Engineer: The target is a YecA family protein from Roseobacteraceae.

Target sequence: MDQSDQELDRLNALLHALPAENMPMALSELDGYIVGVLACPEMIPPSEWLPQVWGETGEAEFPDQQSAEETVGAVMAHYNSVVEAITGSLWVEPIY

Starting nanobody: EVQLVESGGGLVQAGGSLRLSCVASGISSGLLFGAWYRQPPGNERDWVATIVNGNIYYADSVKGRFTVSRDNAKNTLYLQMNSLEPEDTATYYCWDFLHGIWGQGTLVTVSS

Modelled complex:
């Protein structure tokens, strides 16, 4: 399943709302980053790659829990759509 | 101030089970973005499992044996460890990677 243009616009806006002094990723950087993470032979868990999205130090300053959940949720939804596209194109498990 | 306190570690025979708990205090909904790591004696800290918005990811070495769950009302992250092996011996740490806070660790020793 591909993420819609509307969802990508929302994700882009959420990334731009992060404190610029932390140098958070732009959407194009996030795309390349996710592809790189998924290319690794061993799984890189979200706890290790997510903090880098917020900035080079991995520190995030969200104004509240709701904004953190919205931003992280949008990033993870995009990540999961990329995972699904990669795995969904490779194999269909037999029903029986 | 936010603090994470792990508990539930101890000595267990191979094949046994333990449930670890990590309680977050000082925040209203901590560990929504939580993880378990472990450090075997004399070795580097290794990733065990991560939870993000209800999605749970496991290291290959523990997949099928370990289960993460979260109790929102208790602000607690759990690690259920089944079919324990001596190589699971380690100090287990929880991490709130949204707030950048580690717990102090709880020791798990698995005897053969």
């Amino acid at each position: 399943m591909d993420q819609s243009d509307q969802e990508l616009d929302r994700l882009n806006a959420l990334l731009h709302a992060l404190p610029a002094e932390n140098m958070p990723m732009a959407l194009s950087e996030l795309d390349g980053y996710i592809v790189g993470v998924l290319a690794c032979p061993e799984m890189i868990p979200p706890s290790e790659w997510l903090p880098q999205v917020w900035g080079e130090t991995g520190e995030a300053e969200f104004p509240d829990q709701q904004s953190a959940e919205e931003t992280v949720g949008a990033v993870m939804a995009h990540y999961n759509s990329v995972v699904e596209a990669i795995t969904g194109s490779l194999w269909v498990e037999p029903i029986y | 101030e936010v603090q994470l306190v792990e508990s539930g570690g101890g000595l267990v025979q191979a094949g046994g089970s333990l449930r670890l708990s990590c309680v977050a205090s000082g925040i209203s909904s901590g560990l929504l973005f939580g993880a378990w790591y472990r450090q075997p004696p004399g070795n580097e800290r290794d990733w065990v499992a991560t939870i993000v918005n209800g999605n749970i990811y496991y290291a290959d070495s523990v997949k099928g044996r370990f289960t993460v769950s979260r109790d929102n009302a208790k602000n607690t992250l759990y690690l259920q460890m089944n079919s324990l092996e001596p190589e699971d011996t380690a100090t287990y740490y929880c991490w709130d990677f949204l707030h950048g806070i580690w717990g102090q660790g709880t020791l798990v020793t698995v005897s053969s």

Analyst: All structures and effects on binding here are computed predictions, untested by experiment.

Engineer: Numbering each chain sequentially, the binder's Val52 packs against target Pro46, Leu50 and Met76, and its Tyr57 against target Met43, Pro46 and Met76. What would you expect from Val52 to Leu with Tyr57 to His?

Analyst: Expect much weaker binding. The variant has no reliable pose. Leucine may crowd this hydrophobic patch, or histidine may be too polar for it, but their effects can't be separated.

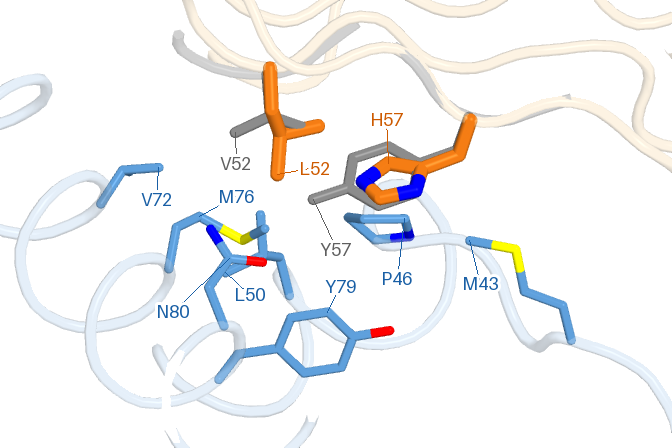
Val52 to Leu and Tyr57 to His are overlaid on the parent's pose near target Pro46, Leu50 and Met76, with old side chains gray, new ones orange and target residues blue. Throughout, dashed lines are the polar contacts of just the one model drawn; the discussion ignores those that don't recur across predictions.

Engineer: The binder's Tyr58 grazes target Met43, and its Phe97 rests on target Ser47. Does Tyr58 to Arg with Phe97 to Ile improve binding?

Analyst: No, predicted binding is worse, and the placement is uncertain. Losing the flat ring against Ser47 may matter, though arginine could also contribute.

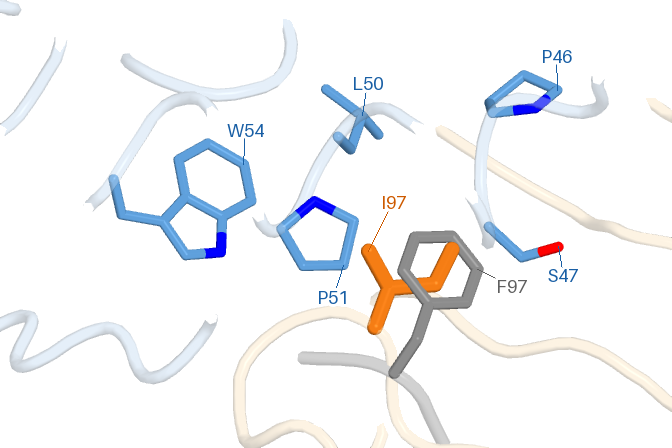
Phe97 to Ile is shown near target Ser47, Leu50 and Trp54.

Engineer: Does Tyr57 to Gly with Phe97 to Val hurt? Those binder rings cover the target's Met43 patch and Ser47, respectively.

Analyst: Yes, it badly hurts predicted binding. No dependable pose emerges, perhaps because shrinking both side chains removes too much packing surface.

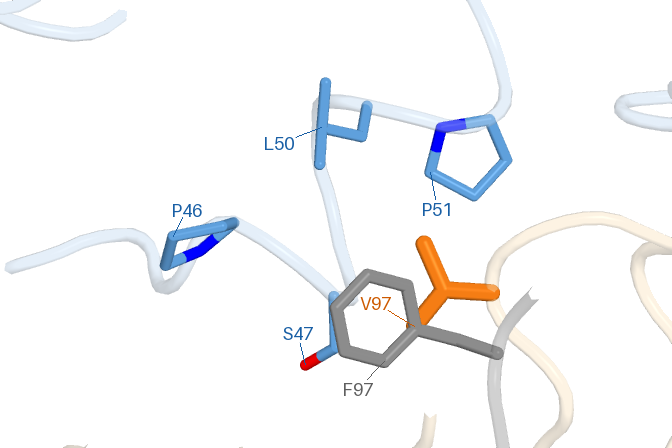
Phe97 to Val is shown beside target Pro46, Ser47 and Leu50.

Engineer: The binder's Ala35, in CDR1, just reaches target Ser47. Is Ala35 to Tyr better, worse or the same as the parent?

Analyst: Far worse, by prediction, with no convincing pose. There is probably no room for a large ring so close to the target helix.

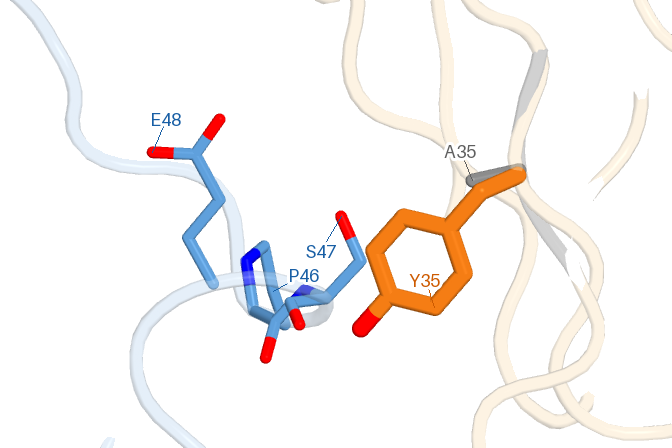
Ala35 to Tyr is overlaid on the parent's pose near target Pro46, Ser47 and Glu48.

Engineer: The binder's Phe33 lies against target Glu69 and Val72. What would you expect from Phe33 to Met?

Analyst: Expect roughly unchanged binding, so the parent keeps Phe33. Methionine holds on to Val72 and trades Glu69 for target Leu50, suggesting that a flexible hydrophobic chain can stand in for the ring.

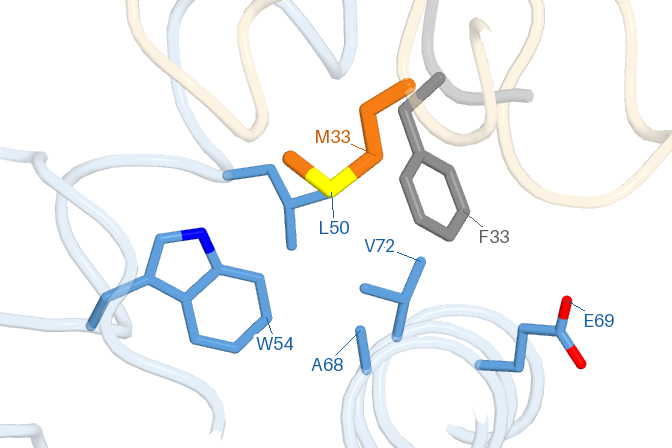
Phe33 to Met is shown among target Leu50, Glu69 and Val72.

Engineer: The binder's Thr50 hydrogen-bonds to target Ser47, which its Phe97 also touches. Does Thr50 to His with Phe97 to Thr bind better?

Analyst: No, predicted binding falls sharply, and the binder can't be placed with confidence. Disturbing two partners of Ser47 at once is a plausible cause.

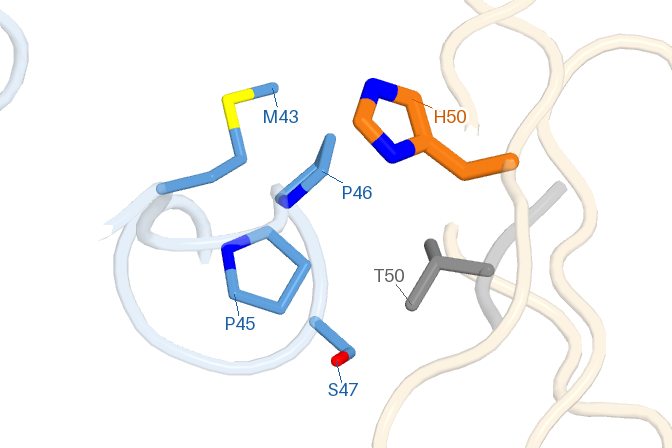
Thr50 to His is shown near target Pro45, Pro46 and Ser47.

Engineer: The binder's Leu32 touches target Gln65 and Glu69. Does Leu32 to Phe hurt, together with Tyr57 to Ile over target Met43, Pro46 and Met76?

Analyst: Yes, it hurts modelled binding. Without a trustworthy pose, the contacts can't tell us which mutation is responsible.

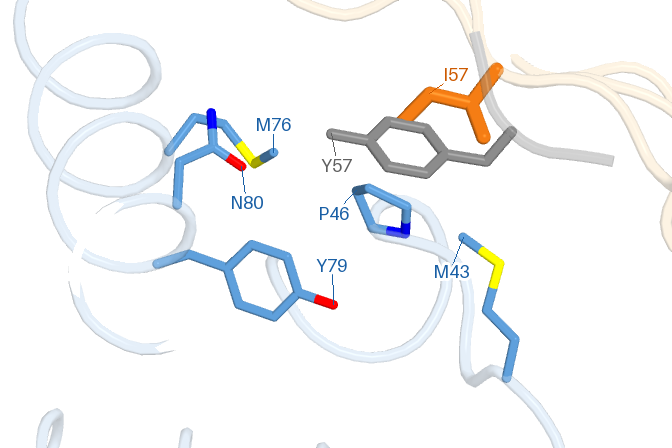
Tyr57 to Ile is shown near target Met43, Pro46 and Met76.

Engineer: In the binder's CDR3, Trp95 and Phe97 both press against target Ser47. Is Trp95 to Thr with Phe97 to Gln better, worse or the same?

Analyst: Worse in the prediction, with no clear pose. Smaller polar side chains probably can't replace the two broad rings. The starting design remains the parent.

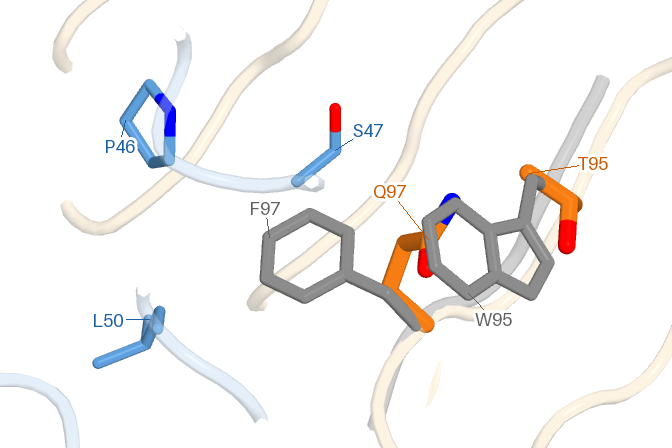
Trp95 to Thr and Phe97 to Gln are shown near target Pro46, Ser47 and Leu50.

Engineer: What would you expect from Leu32 to Lys with Asn53 to Leu? The leucine being replaced meets target Gln65 and Glu69, while the asparagine only brushes target Glu69, Val72 and Gly73.

Analyst: Expect stronger binding, probably, and this variant becomes the parent. Lys32 forms a salt bridge with Glu69, and Leu53 packs against Glu69 and Val72. Either the charge pairing or the added hydrophobic cover could explain the gain.

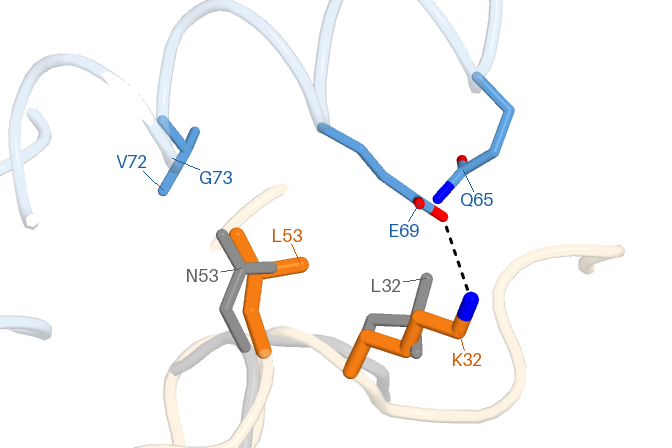
Leu32 to Lys and Asn53 to Leu are shown near target Gln65, Glu69 and Val72.

Engineer: In this parent, Ser29 touches target Gln65, and Phe97 touches target Ser47 and Leu50. Does Ser29 to Trp with Phe97 to Trp improve binding?

Analyst: Yes, predicted binding goes up, and both mutations are kept. Trp29 spreads over target Asp64, Gln65 and Ala68, while Trp97 retains Ser47 and Leu50. The binder's Phe33 gains target Ala68 and its Leu98 gains target Trp54, although its Lys32 stops packing against Glu69 and its Val52 loses Leu50. The larger rings plausibly bury more surface.

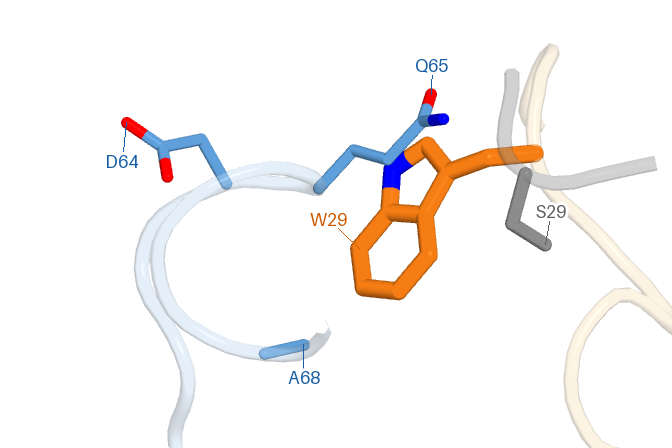
Ser29 to Trp is shown beside target Asp64, Gln65 and Ala68.

Engineer: The binder's Gly34, in CDR1, makes no consistent target contact. Does Gly34 to Met hurt?

Analyst: No, it helps predicted binding and joins the parent. Met34 makes no consistent contact either, but binder Trp29 now reaches target Phe62, and binder Lys32 packs against target Glu69 again. Methionine may support the loop from within.

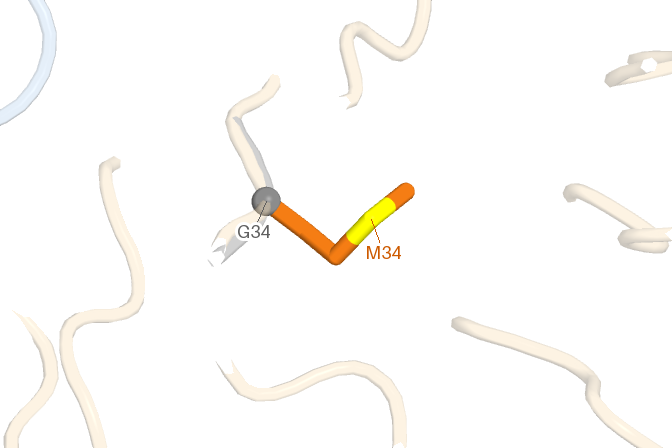
Gly34 to Met is shown, with no target residue close enough to draw.

Engineer: The binder's Trp29 now covers target Phe62, Asp64, Gln65 and Ala68. Is reverting Trp29 to Ser better, worse or the same?

Analyst: Worse, as modelled, so Trp29 stays. Serine leaves only a backbone hydrogen bond to Gln65, and binder Phe33 loses Ala68. This single mutation shows that Trp29 contributes in its own right, probably through its broad packing surface.

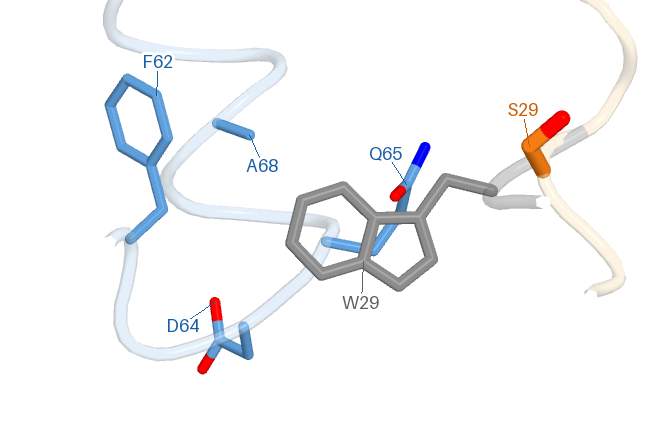
Trp29 to Ser is shown near target Phe62, Asp64, Gln65 and Ala68.

Engineer: The binder's Phe33 sits on target Ala68, Glu69 and Val72, and its Leu98 on target Trp54 and Phe62. What would you expect from Phe33 to Asp with Leu98 to Ile?

Analyst: Expect much weaker binding. The binder adopts a different pose, with Asp33 hydrogen-bonding to target Ser47 and touching Pro45 and Pro46, and Ile98 meeting that same Pro45. A negative charge likely suits the original site poorly, beside Glu69 and hydrophobic Val72, though isoleucine may share the blame.

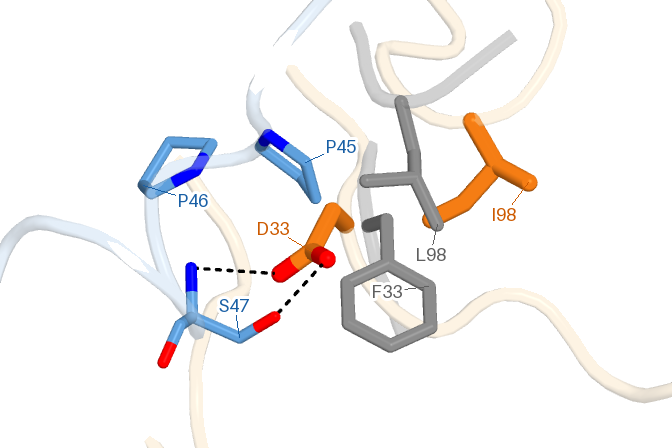
Phe33 to Asp and Leu98 to Ile are shown near target Pro45, Pro46 and Ser47, with the parent overlaid on the variant's pose.

Engineer: The parent's Tyr57 contacts target Met43 and Pro46. Does Tyr57 to Pro bind better?

Analyst: No, predicted binding stays about the same, and tyrosine is retained. Proline only skims those residues, so the ring seems dispensable in this parent. The earlier losses involving position 57 may owe much to the accompanying mutations.

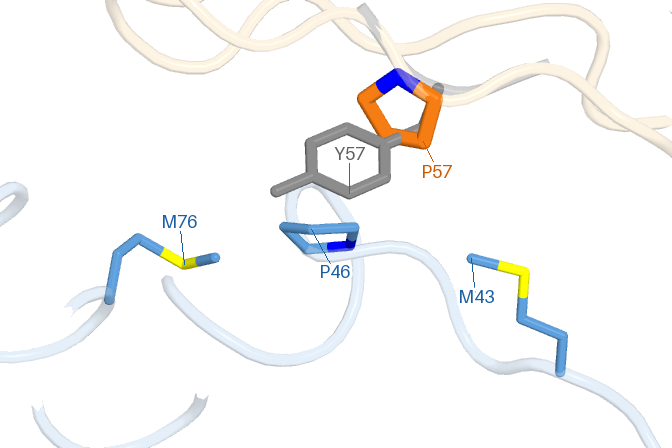
Tyr57 to Pro is shown near target Met43, Pro46 and Met76.

Engineer: The binder's Gly100, in CDR3, has no lasting contact with the target. Does Gly100 to Asn hurt?

Analyst: No, computed binding is essentially unchanged, and the parent stands. Asparagine finds no steady partner either, which probably explains it.

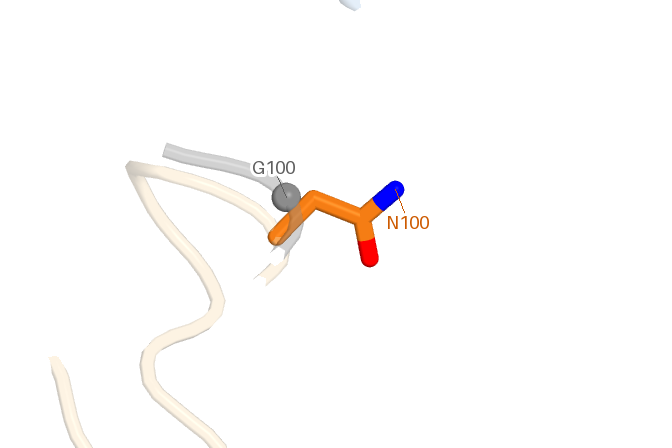
Gly100 to Asn is shown, with no target residue nearby.

Engineer: The neighboring His99 also lacks a regular target contact. Is His99 to Lys better, worse or the same?

Analyst: The same, by prediction, so it isn't kept. Lysine doesn't engage the target here, suggesting that a positive charge needs an acidic partner within reach to help.

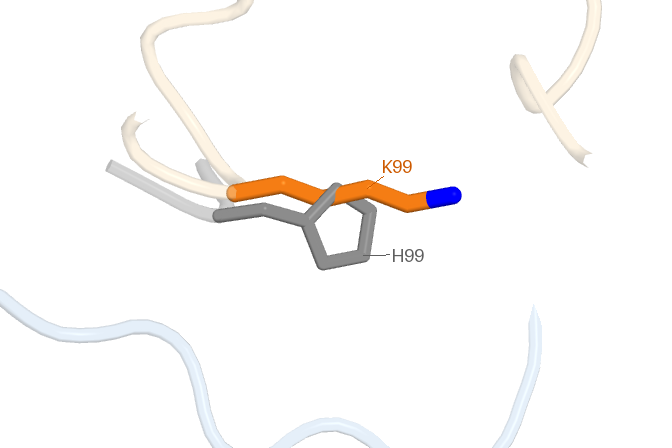
His99 to Lys is shown, with no target residue in drawing range.

Engineer: What would you expect from combining Tyr57 to Pro, at target Met43 and Pro46, with His99 to Lys, off the interface?

Analyst: Expect roughly unchanged binding, and neither is carried forward. Pro57 rests on Pro46 while Lys99 stays unengaged, consistent with two independent, neutral mutations.

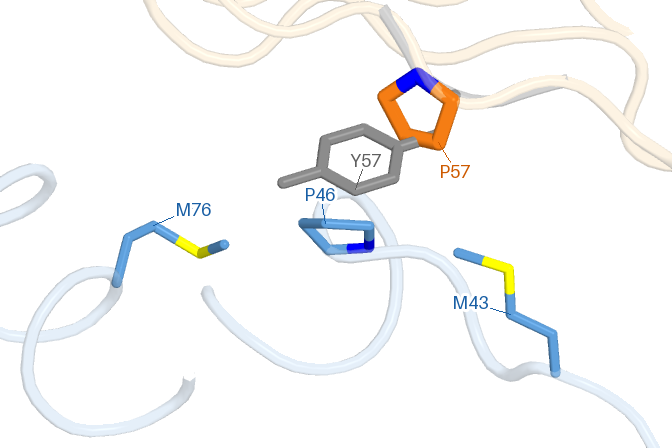
Tyr57 to Pro is shown in the combined variant near target Met43, Pro46 and Met76.

Engineer: Which design is best overall?

Analyst: The one carrying Ser29 to Trp, Leu32 to Lys, Gly34 to Met, Asn53 to Leu and Phe97 to Trp. It is predicted to bind far better than the start, with moderate confidence in its interface.

Final sequence: EVQLVESGGGLVQAGGSLRLSCVASGISWGLKFMAWYRQPPGNERDWVATIVLGNIYYADSVKGRFTVSRDNAKNTLYLQMNSLEPEDTATYYCWDWLHGIWGQGTLVTVSS

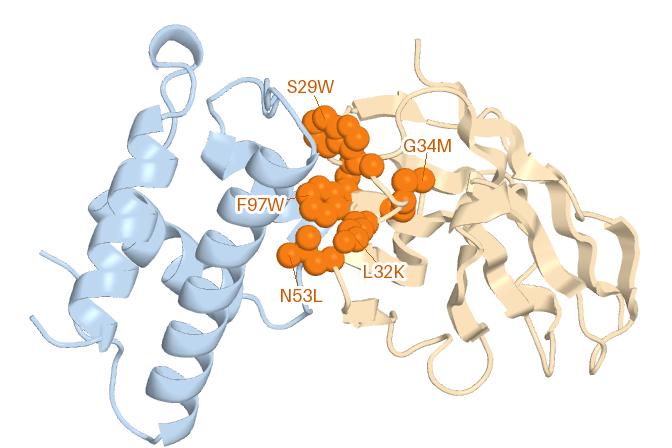
The whole final complex is shown with the target pale blue, the binder pale orange and the side chains that differ from the start as orange spheres.

Engineer: What does this target want from a binder?

Analyst: The predictions favor covering two neighboring areas. Along the target's stretch from Phe62 to Val72, they favor a broad ring at binder position 29 and a hydrophobic residue, Phe or Met, at 33. Binder Lys32 and Leu53 help as a pair around target Glu69 and Val72, and binder Met34 seems to help indirectly.

Around target Ser47, they favor keeping the binder's Thr50 hydrogen bond, a small residue at 35 and aromatic rings at 95 and 97, although positions 50, 95 and 97 never change alone. The modelled interface also has binder Tyr37 hydrogen-bonding to target Glu48, binder Trp47 on target Met43 and Pro45, binder Val52 on target Pro46 and Met76, and binder Leu98 on target Trp54 and Phe62.

The predictions tolerate Pro57, Lys99 and Asn100 in the binder without gain. They argue against bulk at 35 and, less directly, against a negative charge at 33 or smaller, nonaromatic residues at 97.